# Fitting a nanobody to an anti-sigma factor antagonist

A protein surface that mixes exposed hydrocarbon with charged groups poses two chemical problems at once. A binder has to cover the nonpolar side chains closely enough to displace water, while leaving each nearby polar group either solvated or paired. The target here, an anti-sigma factor antagonist from Acidobacteriota, presented such a surface, built mostly from helices, and the binder was a nanobody. All structures and binding effects described below were predicted by computation, and none was measured in a laboratory.

Target sequence: MGPNVEIEIRSLGEVRSLGDVKLIKLTGKITLGAAVDRLRENLDELMDNGTIRIILELSEVPMIDSSGIGLLVRCMTAAKQRGGAVKLLNPSKFTVQTLKMIGLLNLFEVFHVQDEAVASFN

Starting nanobody sequence: QWQLVESGGGLVQAGGSLRLSCTASGFTVSTEVMGWYRQTAGNEREWVAFITSVGFTLYADSVKGRFTISRDNAKNTVYLQMNSLKPEDTAVYYCATLSYRGVRGISWGQGTPVTVSS

Predicted structure:
């Protein structure tokens, strides 16, 4: 008798290991508040544990504000200092336009095919 | 070749203000994303602020409302105005250029130390 209830789990992202590359799929808005705070904590933990090659999959991120952009820059900087990189996969048109408008787009490597993003680390 | 030279660090009391300067030679600051980073003993460098080639500014959450990045293109110089300083702001401050293309990834100056006493 009991109904099947699909519980909506609020997730900061899913992490998949692709060799020594971590693909982190993010969902929802990356804006000032709990979302940015949780993402920061998760990324810090990954990097503290030795992860330096990261793909952020952004196909389900419809919006990012200045706090979210600051976090992307922080992560990119931290990874580069360690000899790694943070790369963007499937950012929304809104996200690309925002980065372009503020002059930051050229700092990020942007991909639309996962295999190309993974291969770019070689 | 090219160089970044930071200046303006020093000892300041909590609640005080300090202005850091970063003069570039060998390249033009107005065409780059320029930024400030800081480092405390035993830690990696942490991002503080950017100014982009189109004049947008962006700040780490820990310094928003207290720090202002600016540039003077005629002097090829970037500034960091630091107000309402806290002991937690004590660090060596580095000027940097940011680029993901070519050899100009994150390139640093030698740093200028800032100490904020209580």
């Amino acid at each position: 008798m009991g109904p099947n209830v699909e519980i909506e789990i609020r997730s900061l992202g899913e992490v998949r290991s692709l060799g020594d590359v971590k693909l982190i799929k993010l969902t929802g808005k990356i804006t000032l508040g709990a979302a940015v705070d949780r993402l920061r904590e998760n990324l810090d933990e990954l990097m503290d544990n030795g992860t330096i090659r990261i793909i952020l999959e952004l196909s389900e991120v419809p919006m990012i504000d200045s706090s979210g952009i600051g976090l992307l820059v922080r992560c990119m900087t931290a990874a580069k200092q360690r000899g790694g990189a943070v790369k963007l996969l499937n950012p929304s048109k809104f996200t690309v336009q925002t980065l372009k408008m503020i002059g930051l787009l050229n700092l990020f490597e942007v991909f639309h095919v996962q295999d190309e993003a993974v291969a770019s680390f070689n | 070749q090219w160089q970044l030279v930071e200046s303006g660090g020093g000892l300041v009391q909590a609640g005080g203000s300090l202005r850091l300067s970063c003069t570039a030679s060998g390249f033009t600051v107005s065409t780059e994303v320029m930024g400030w980073y800081r480092q405390t003993a035993g830690n990696e460098r942490e991002w503080v602020a950017f100014i982009t080639s189109v004049g947008f500014t962006l700040y780490a959450d820990s310094v928003k409302g207290r720090f202002t990045i600016s540039r003077d293109n005629a002097k090829n110089t970037v500034y960091l105005q630091m107000n309402s300083l806290k002991p937690e702001d004590t660090a060596v401050y580095y000027c940097a250029t940011l680029s993901y293309r070519g050899v100009r990834g994150i390139s640093w100056g030698q740093g200028t130390p800032v100490t904020v006493s209580s």

Residues are numbered sequentially along each chain, without an antibody numbering scheme. In the starting model, the nanobody's second complementarity-determining region (CDR2) lay against target Ile69, Val73, Ile102 and Leu104, while CDR1 and CDR3 met target Leu107. Framework residues Glu44 and Asp61 formed salt bridges with target Arg82 and Arg40. Each candidate was made from, and compared with, the working design, meaning the best sequence up to that point.

## Val54Tyr

The first candidate put tyrosine in place of Val54, a CDR2 residue that rested against target Ile102. Computed binding went down. No reliable binding arrangement emerged, so the contacts could not supply a reason, although the aromatic ring may have been too large for this position.

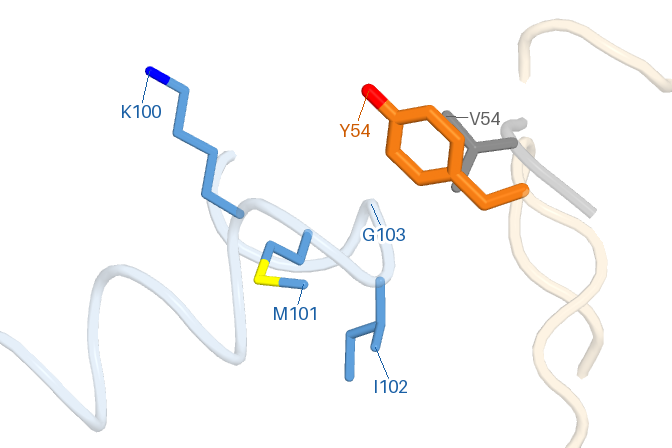
Val54Tyr near target Lys100, Met101, Ile102 and Gly103, with the old side chain gray, the new one orange and target residues blue. Each close-up shows one of several predicted models, with close polar atoms joined by dashes; a bond that most other predictions lack is treated as absent in the text.

## Leu58Ser

Leu58 of CDR2, which contacted target Ile69, was changed to serine. The change was predicted to be neutral and was not kept. Serine only grazed target Ser66 and Gly70, while binder Phe56 gained a contact with Ser66 that perhaps offset the lost packing.

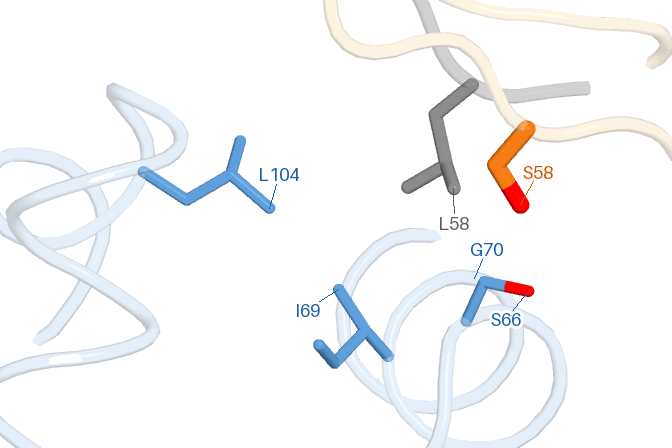
Leu58Ser with target Ser66, Ile69, Gly70 and Leu104.

## Thr52Leu

Thr52 of CDR2 hydrogen-bonded to the backbone of target Ile102 and lay against Ile102, Gly103 and Leu104. A candidate with leucine here scored below the working design and could not be placed on the target with confidence. Leucine is larger and has no hydroxyl, so it probably crowded the site while giving up the hydrogen bond.

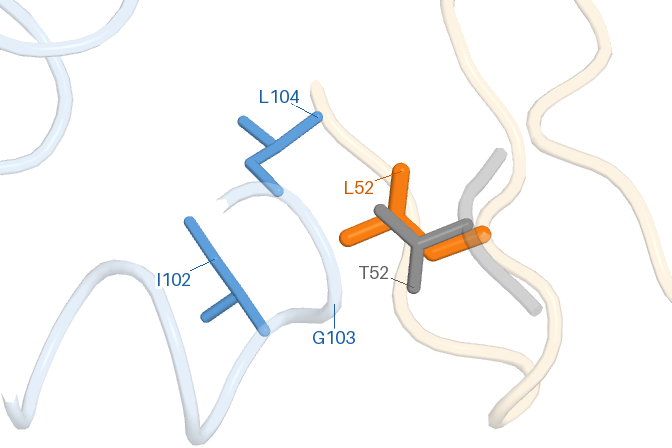
Thr52Leu with target Ile102, Gly103 and Leu104.

## Leu58Tyr

Tyrosine was next substituted for binder Leu58, the neighbor of target Ile69. The prediction was deleterious, and the binding geometry became uncertain. Since the smaller serine had been tolerated, the bulk of the ring was a likelier cause than the loss of leucine.

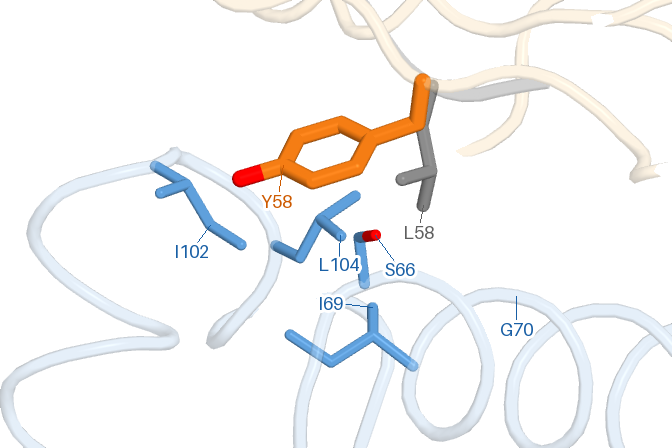
Leu58Tyr with target Ser66, Ile69, Gly70, Ile102 and Leu104.

## Thr52Gln

Glutamine replaced binder Thr52, exchanging the hydroxyl that bonded to the target Ile102 backbone for an amide. Computed binding fell, and no dependable pose was found. An amide can also form hydrogen bonds, but glutamine probably held it too far out for so close a partner.

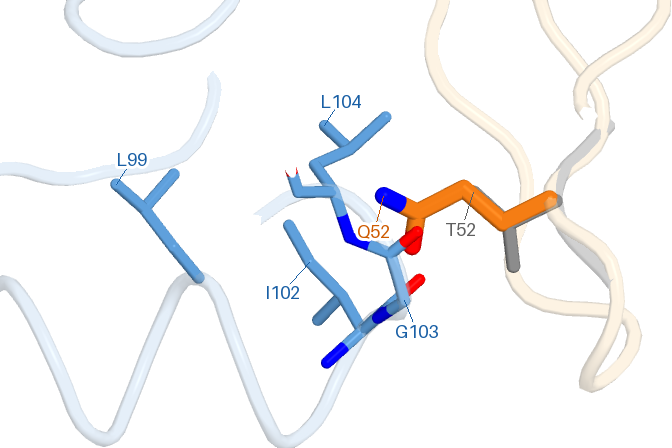
Thr52Gln laid onto the earlier design's pose, with target Leu99, Ile102, Gly103 and Leu104.

## Tyr100Ile

In CDR3, Tyr100 lay across target Asn106, Leu107, Phe108 and Glu109. When it was changed to isoleucine, computed binding went up, and this candidate became the working design. Ile100 made no persistent target contact, and the backbone hydrogen bond from binder Ser99 to target Lys80 also disappeared. These losses did not explain the gain, but they showed that a residue with many neighbors need not be the favored one.

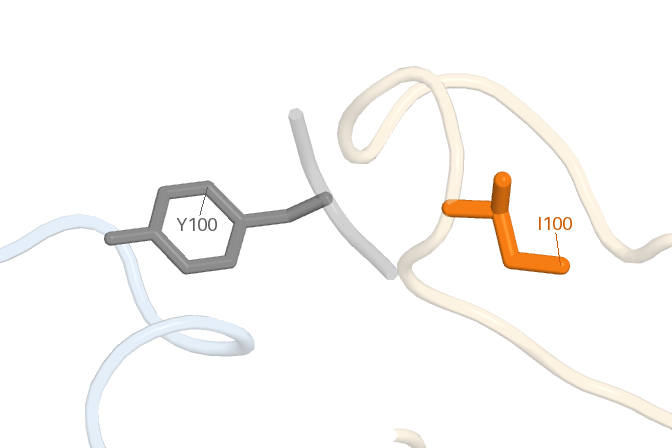
Tyr100Ile, with the old binder laid onto the new pose and no target residue close enough to draw.

## Glu32Tyr

Glu32 of CDR1, which had no stable contact with the target, was changed to tyrosine. The candidate scored level with the working design, so glutamate stayed. Tyr32 did not engage the target either. Contacts appeared elsewhere, from binder Leu58 to target Ile69 and from binder Ile100 to target Asn106 and Leu107, without a net predicted benefit.

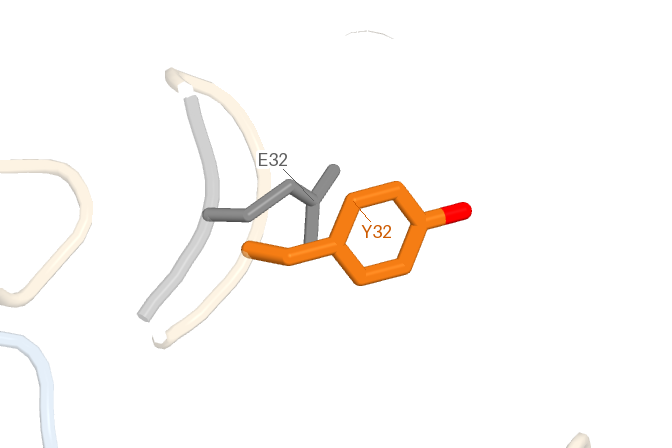
Glu32Tyr, with no target residue near enough to show.

## Phe50Ile

Phe50 of CDR2 pressed against Val73 and Thr77 on a target helix. Replacing it with isoleucine was predicted to be beneficial, and the change was carried forward with Tyr100Ile. Ile50 kept the Val73 contact and met target Leu104 instead of Thr77. Binder Leu58 gained packing against target Ser66 and Ile69, while binder Leu98 lost touch with target Met76. The smaller, branched side chain may have let CDR2 settle more comfortably onto the aliphatic patch.

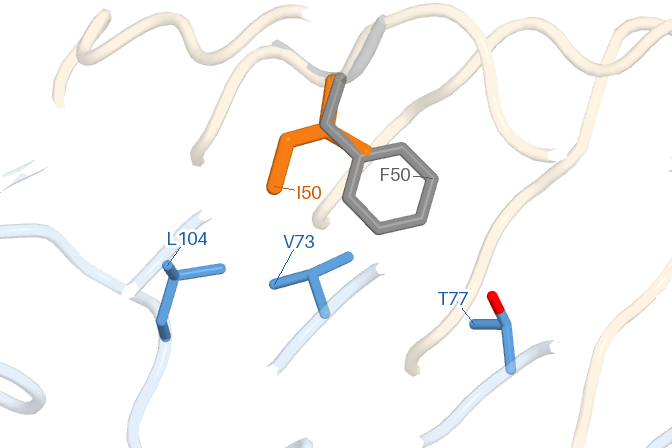
Phe50Ile with target Val73, Thr77 and Leu104.

## Arg104Glu

The binder's Arg104, in CDR3, formed a salt bridge with target Glu109 and a backbone hydrogen bond to target Lys80, though it also sat near the like charge of target Lys87. Reversing its charge with glutamate lowered computed binding. Glu104 held no lasting target contact, suggesting that the pairing with Glu109 had outweighed any repulsion from Lys87.

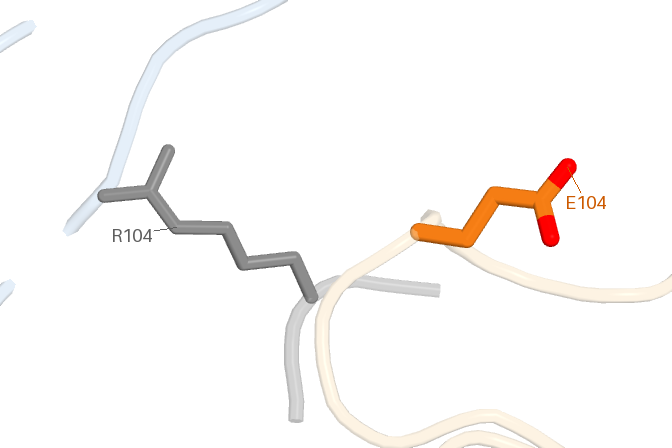
Arg104Glu, with the old binder laid onto the new pose and no target residue within drawing range.

## Ser99Ala

Ser99 of CDR3, which only brushed target Leu107, was changed to alanine. This candidate scored below the working design. Alanine brushed Leu107 in the same way, leaving the loss unexplained by contacts. The serine hydroxyl may have helped to shape the loop.

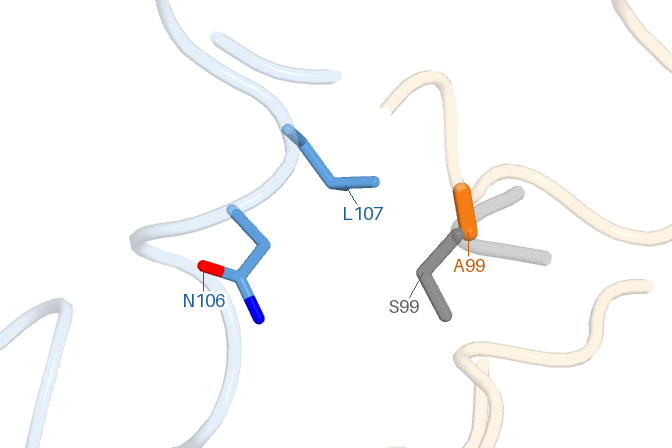
Ser99Ala with target Asn106 and Leu107.

## Thr52Asn

Asparagine, a shorter amide than glutamine, was tried in place of binder Thr52, which was still bonded to the backbone of target Ile102. The change was predicted to be deleterious. The nanobody adopted a different pose, in which Asn52 hydrogen-bonded to target Gln81. Even this amide apparently fitted the original site poorly.

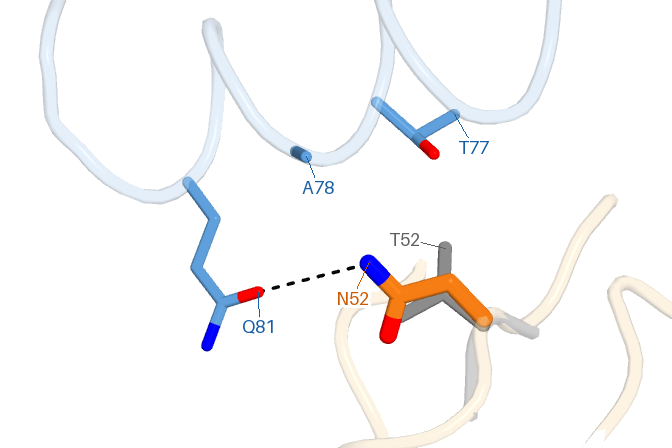
Thr52Asn, with the old binder laid onto the new pose, near target Thr77, Ala78 and Gln81.

## Leu58Asp

Binder Leu58, now touching target Ser66 and Ile69, was changed to aspartate. Computed binding declined. The pose shifted, and Asp58 formed a hydrogen bond to the backbone of target Gly70. That bond probably could not repay the cost of removing water from a carboxylate beside a nonpolar surface, a cost much lower for uncharged serine.

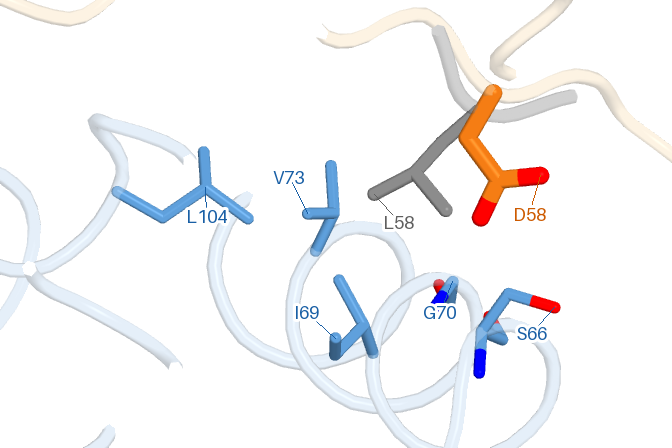
Leu58Asp with target Ser66, Ile69, Gly70, Val73 and Leu104.

## Val103Asn

Val103 of CDR3 had no consistent partner on the target. Changing it to asparagine left computed binding about where it was, and valine was retained. Asn103 found no partner either, as might be expected of a side chain facing solvent.

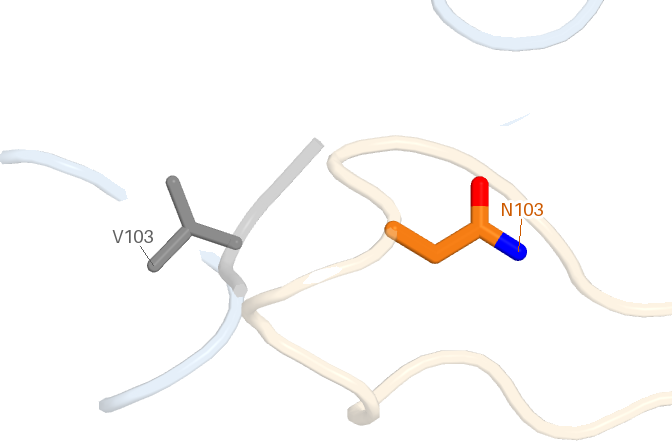
Val103Asn, with the old binder laid onto the new pose and no target residue near enough to draw.

## Val54Gly

A change to glycine removed the side chain of binder Val54, which had leaned on target Ile102. Computed binding dropped sharply, and the model gave no trustworthy pose. Lost nonpolar contact and a more flexible loop could both have contributed. Together with the tyrosine result, this suggested a need for a side chain of moderate size.

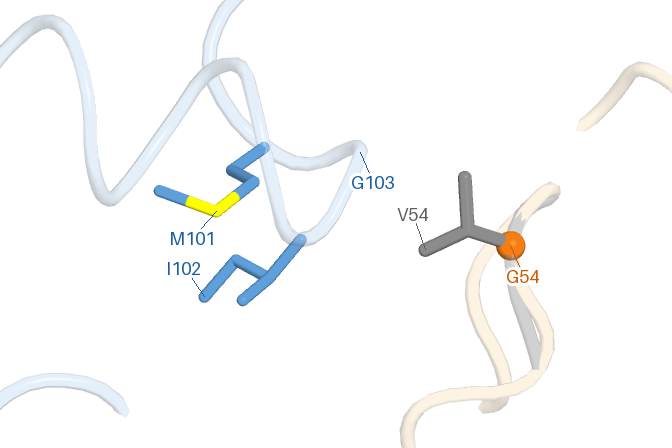
Val54Gly laid onto the earlier design's pose, with target Met101, Ile102 and Gly103.

## Val103Ala

Binder Val103, still without a regular target contact, was shortened to alanine. The predicted effect was neutral, and the working design was unchanged. Alanine also stayed clear of the target, reinforcing the inference that this side chain mattered little.

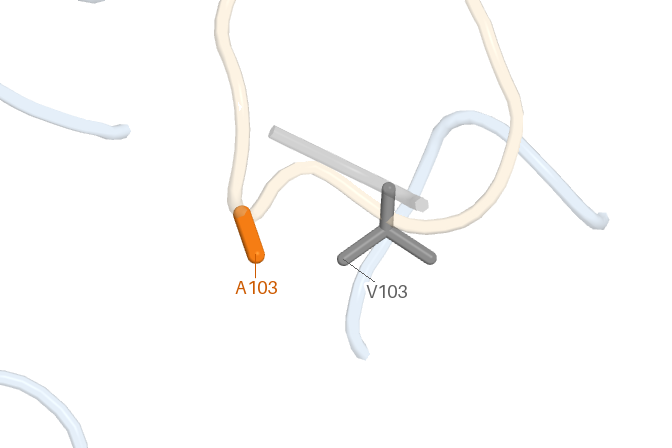
Val103Ala, with the old binder laid onto the new pose and no target residue close enough to show.

## Val33Ala

Val33 of CDR1 contacted target Leu104 and Leu107. Its alanine variant scored about the same as the working design and was set aside. Ala33 reached only Leu107, and binder Ile50 also lost its contact with Leu104. Some of the packing around that target leucine therefore seemed dispensable.

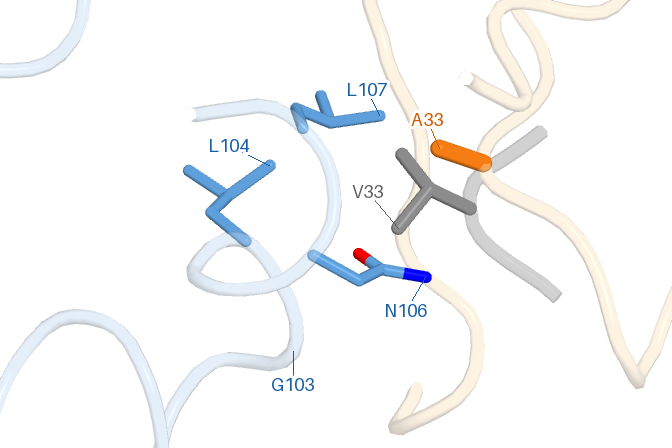
Val33Ala with target Gly103, Leu104, Asn106 and Leu107.

## Thr52Ser

Serine replaced binder Thr52, removing a methyl group from the residue that bonded to the target Ile102 backbone and touched Ile102, Gly103 and Leu104. Computed binding rose greatly, and the change joined the working design.

Ser52 preserved the hydrogen bond and the contacts with Gly103 and Leu104, but no longer packed against Ile102. Binder Phe56 now reached target Leu104, and binder Tyr37 regained a hydrogen bond to target Thr77 seen in the starting model. Leucine, glutamine and asparagine had all scored below threonine, so the likeliest reading was a tight site that suited a hydroxyl with as little bulk around it as possible.

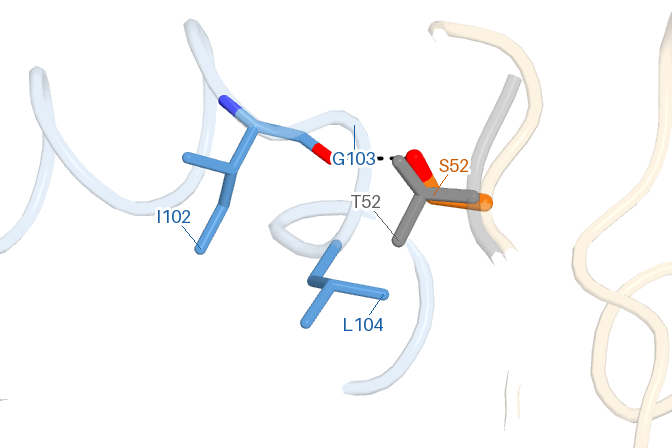
Thr52Ser with target Ile102, Gly103 and Leu104.

## Ser99Asp

Binder Ser99, in marginal contact with target Asn106 and Leu107, was changed to aspartate. The candidate scored far below the working design. Asp99 made no sustained target contact, but losing such light contacts hardly accounted for so large an effect. As with alanine, the loop's shape may have been disturbed, here with an added penalty from the charge.

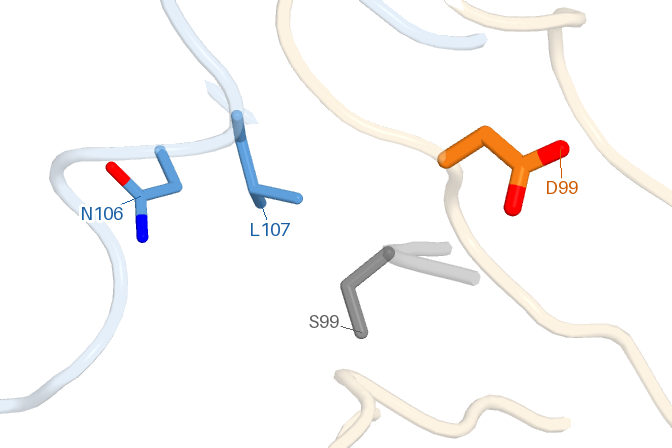
Ser99Asp with target Asn106 and Leu107.

## The design with Phe50Ile, Thr52Ser and Tyr100Ile

The best design overall carried Phe50Ile, Thr52Ser and Tyr100Ile. Its computed binding was far above that of the starting nanobody, and its interface was predicted with confidence.

Final nanobody sequence: QWQLVESGGGLVQAGGSLRLSCTASGFTVSTEVMGWYRQTAGNEREWVAIISSVGFTLYADSVKGRFTISRDNAKNTVYLQMNSLKPEDTAVYYCATLSIRGVRGISWGQGTPVTVSS

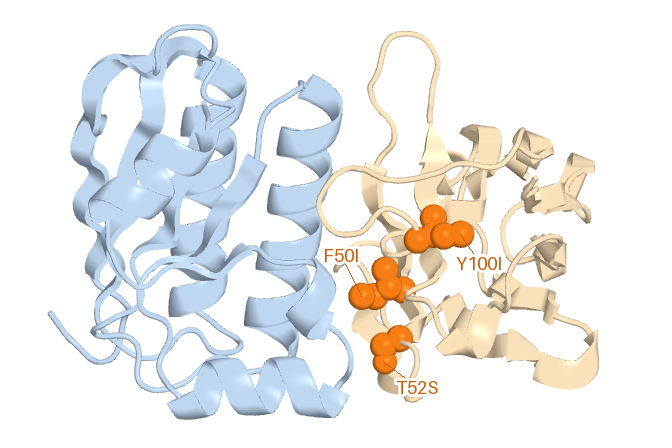
The whole final complex, with the target pale blue, the binder pale orange and the side chains of Ile50, Ser52 and Ile100 as orange spheres.

## What this target wants from a binder

The predictions favored a compact, largely nonpolar CDR2 over target Ile69, Val73, Ile102 and Leu104. In the binder, this meant aliphatic isoleucine at position 50, a small hydroxyl side chain at 52 to bond with the target backbone, and a medium-sized hydrophobic residue at 54. Phe56 and Leu58 completed the cover, although position 58 also accepted serine. Nearby, binder Val33 and Leu98 met target Leu107.

The framework supplied much of the remaining modelled interface. Trp47 lay on target Gly70, Val73 and Arg74, Tyr37 bonded to target Thr77, and the Arg45 backbone bonded to target Gln81. Glu44 and Asp61 kept their salt bridges to the target's arginines. These positions were never varied, so their importance was inferred from contacts alone.

In CDR3, the predictions preferred serine at 99, isoleucine over tyrosine at 100, and arginine over glutamate at 104. Binder positions 32, 33 and 103 tolerated the changes tried, though in the final model Val103 touched target Glu109 and made a backbone hydrogen bond to target Lys80. The changes predicted to weaken binding, and so best avoided, were side chains larger than threonine at 52, tyrosine at 54 or 58, glycine at 54, alanine at 99, and negative charge at 58, 99 or 104.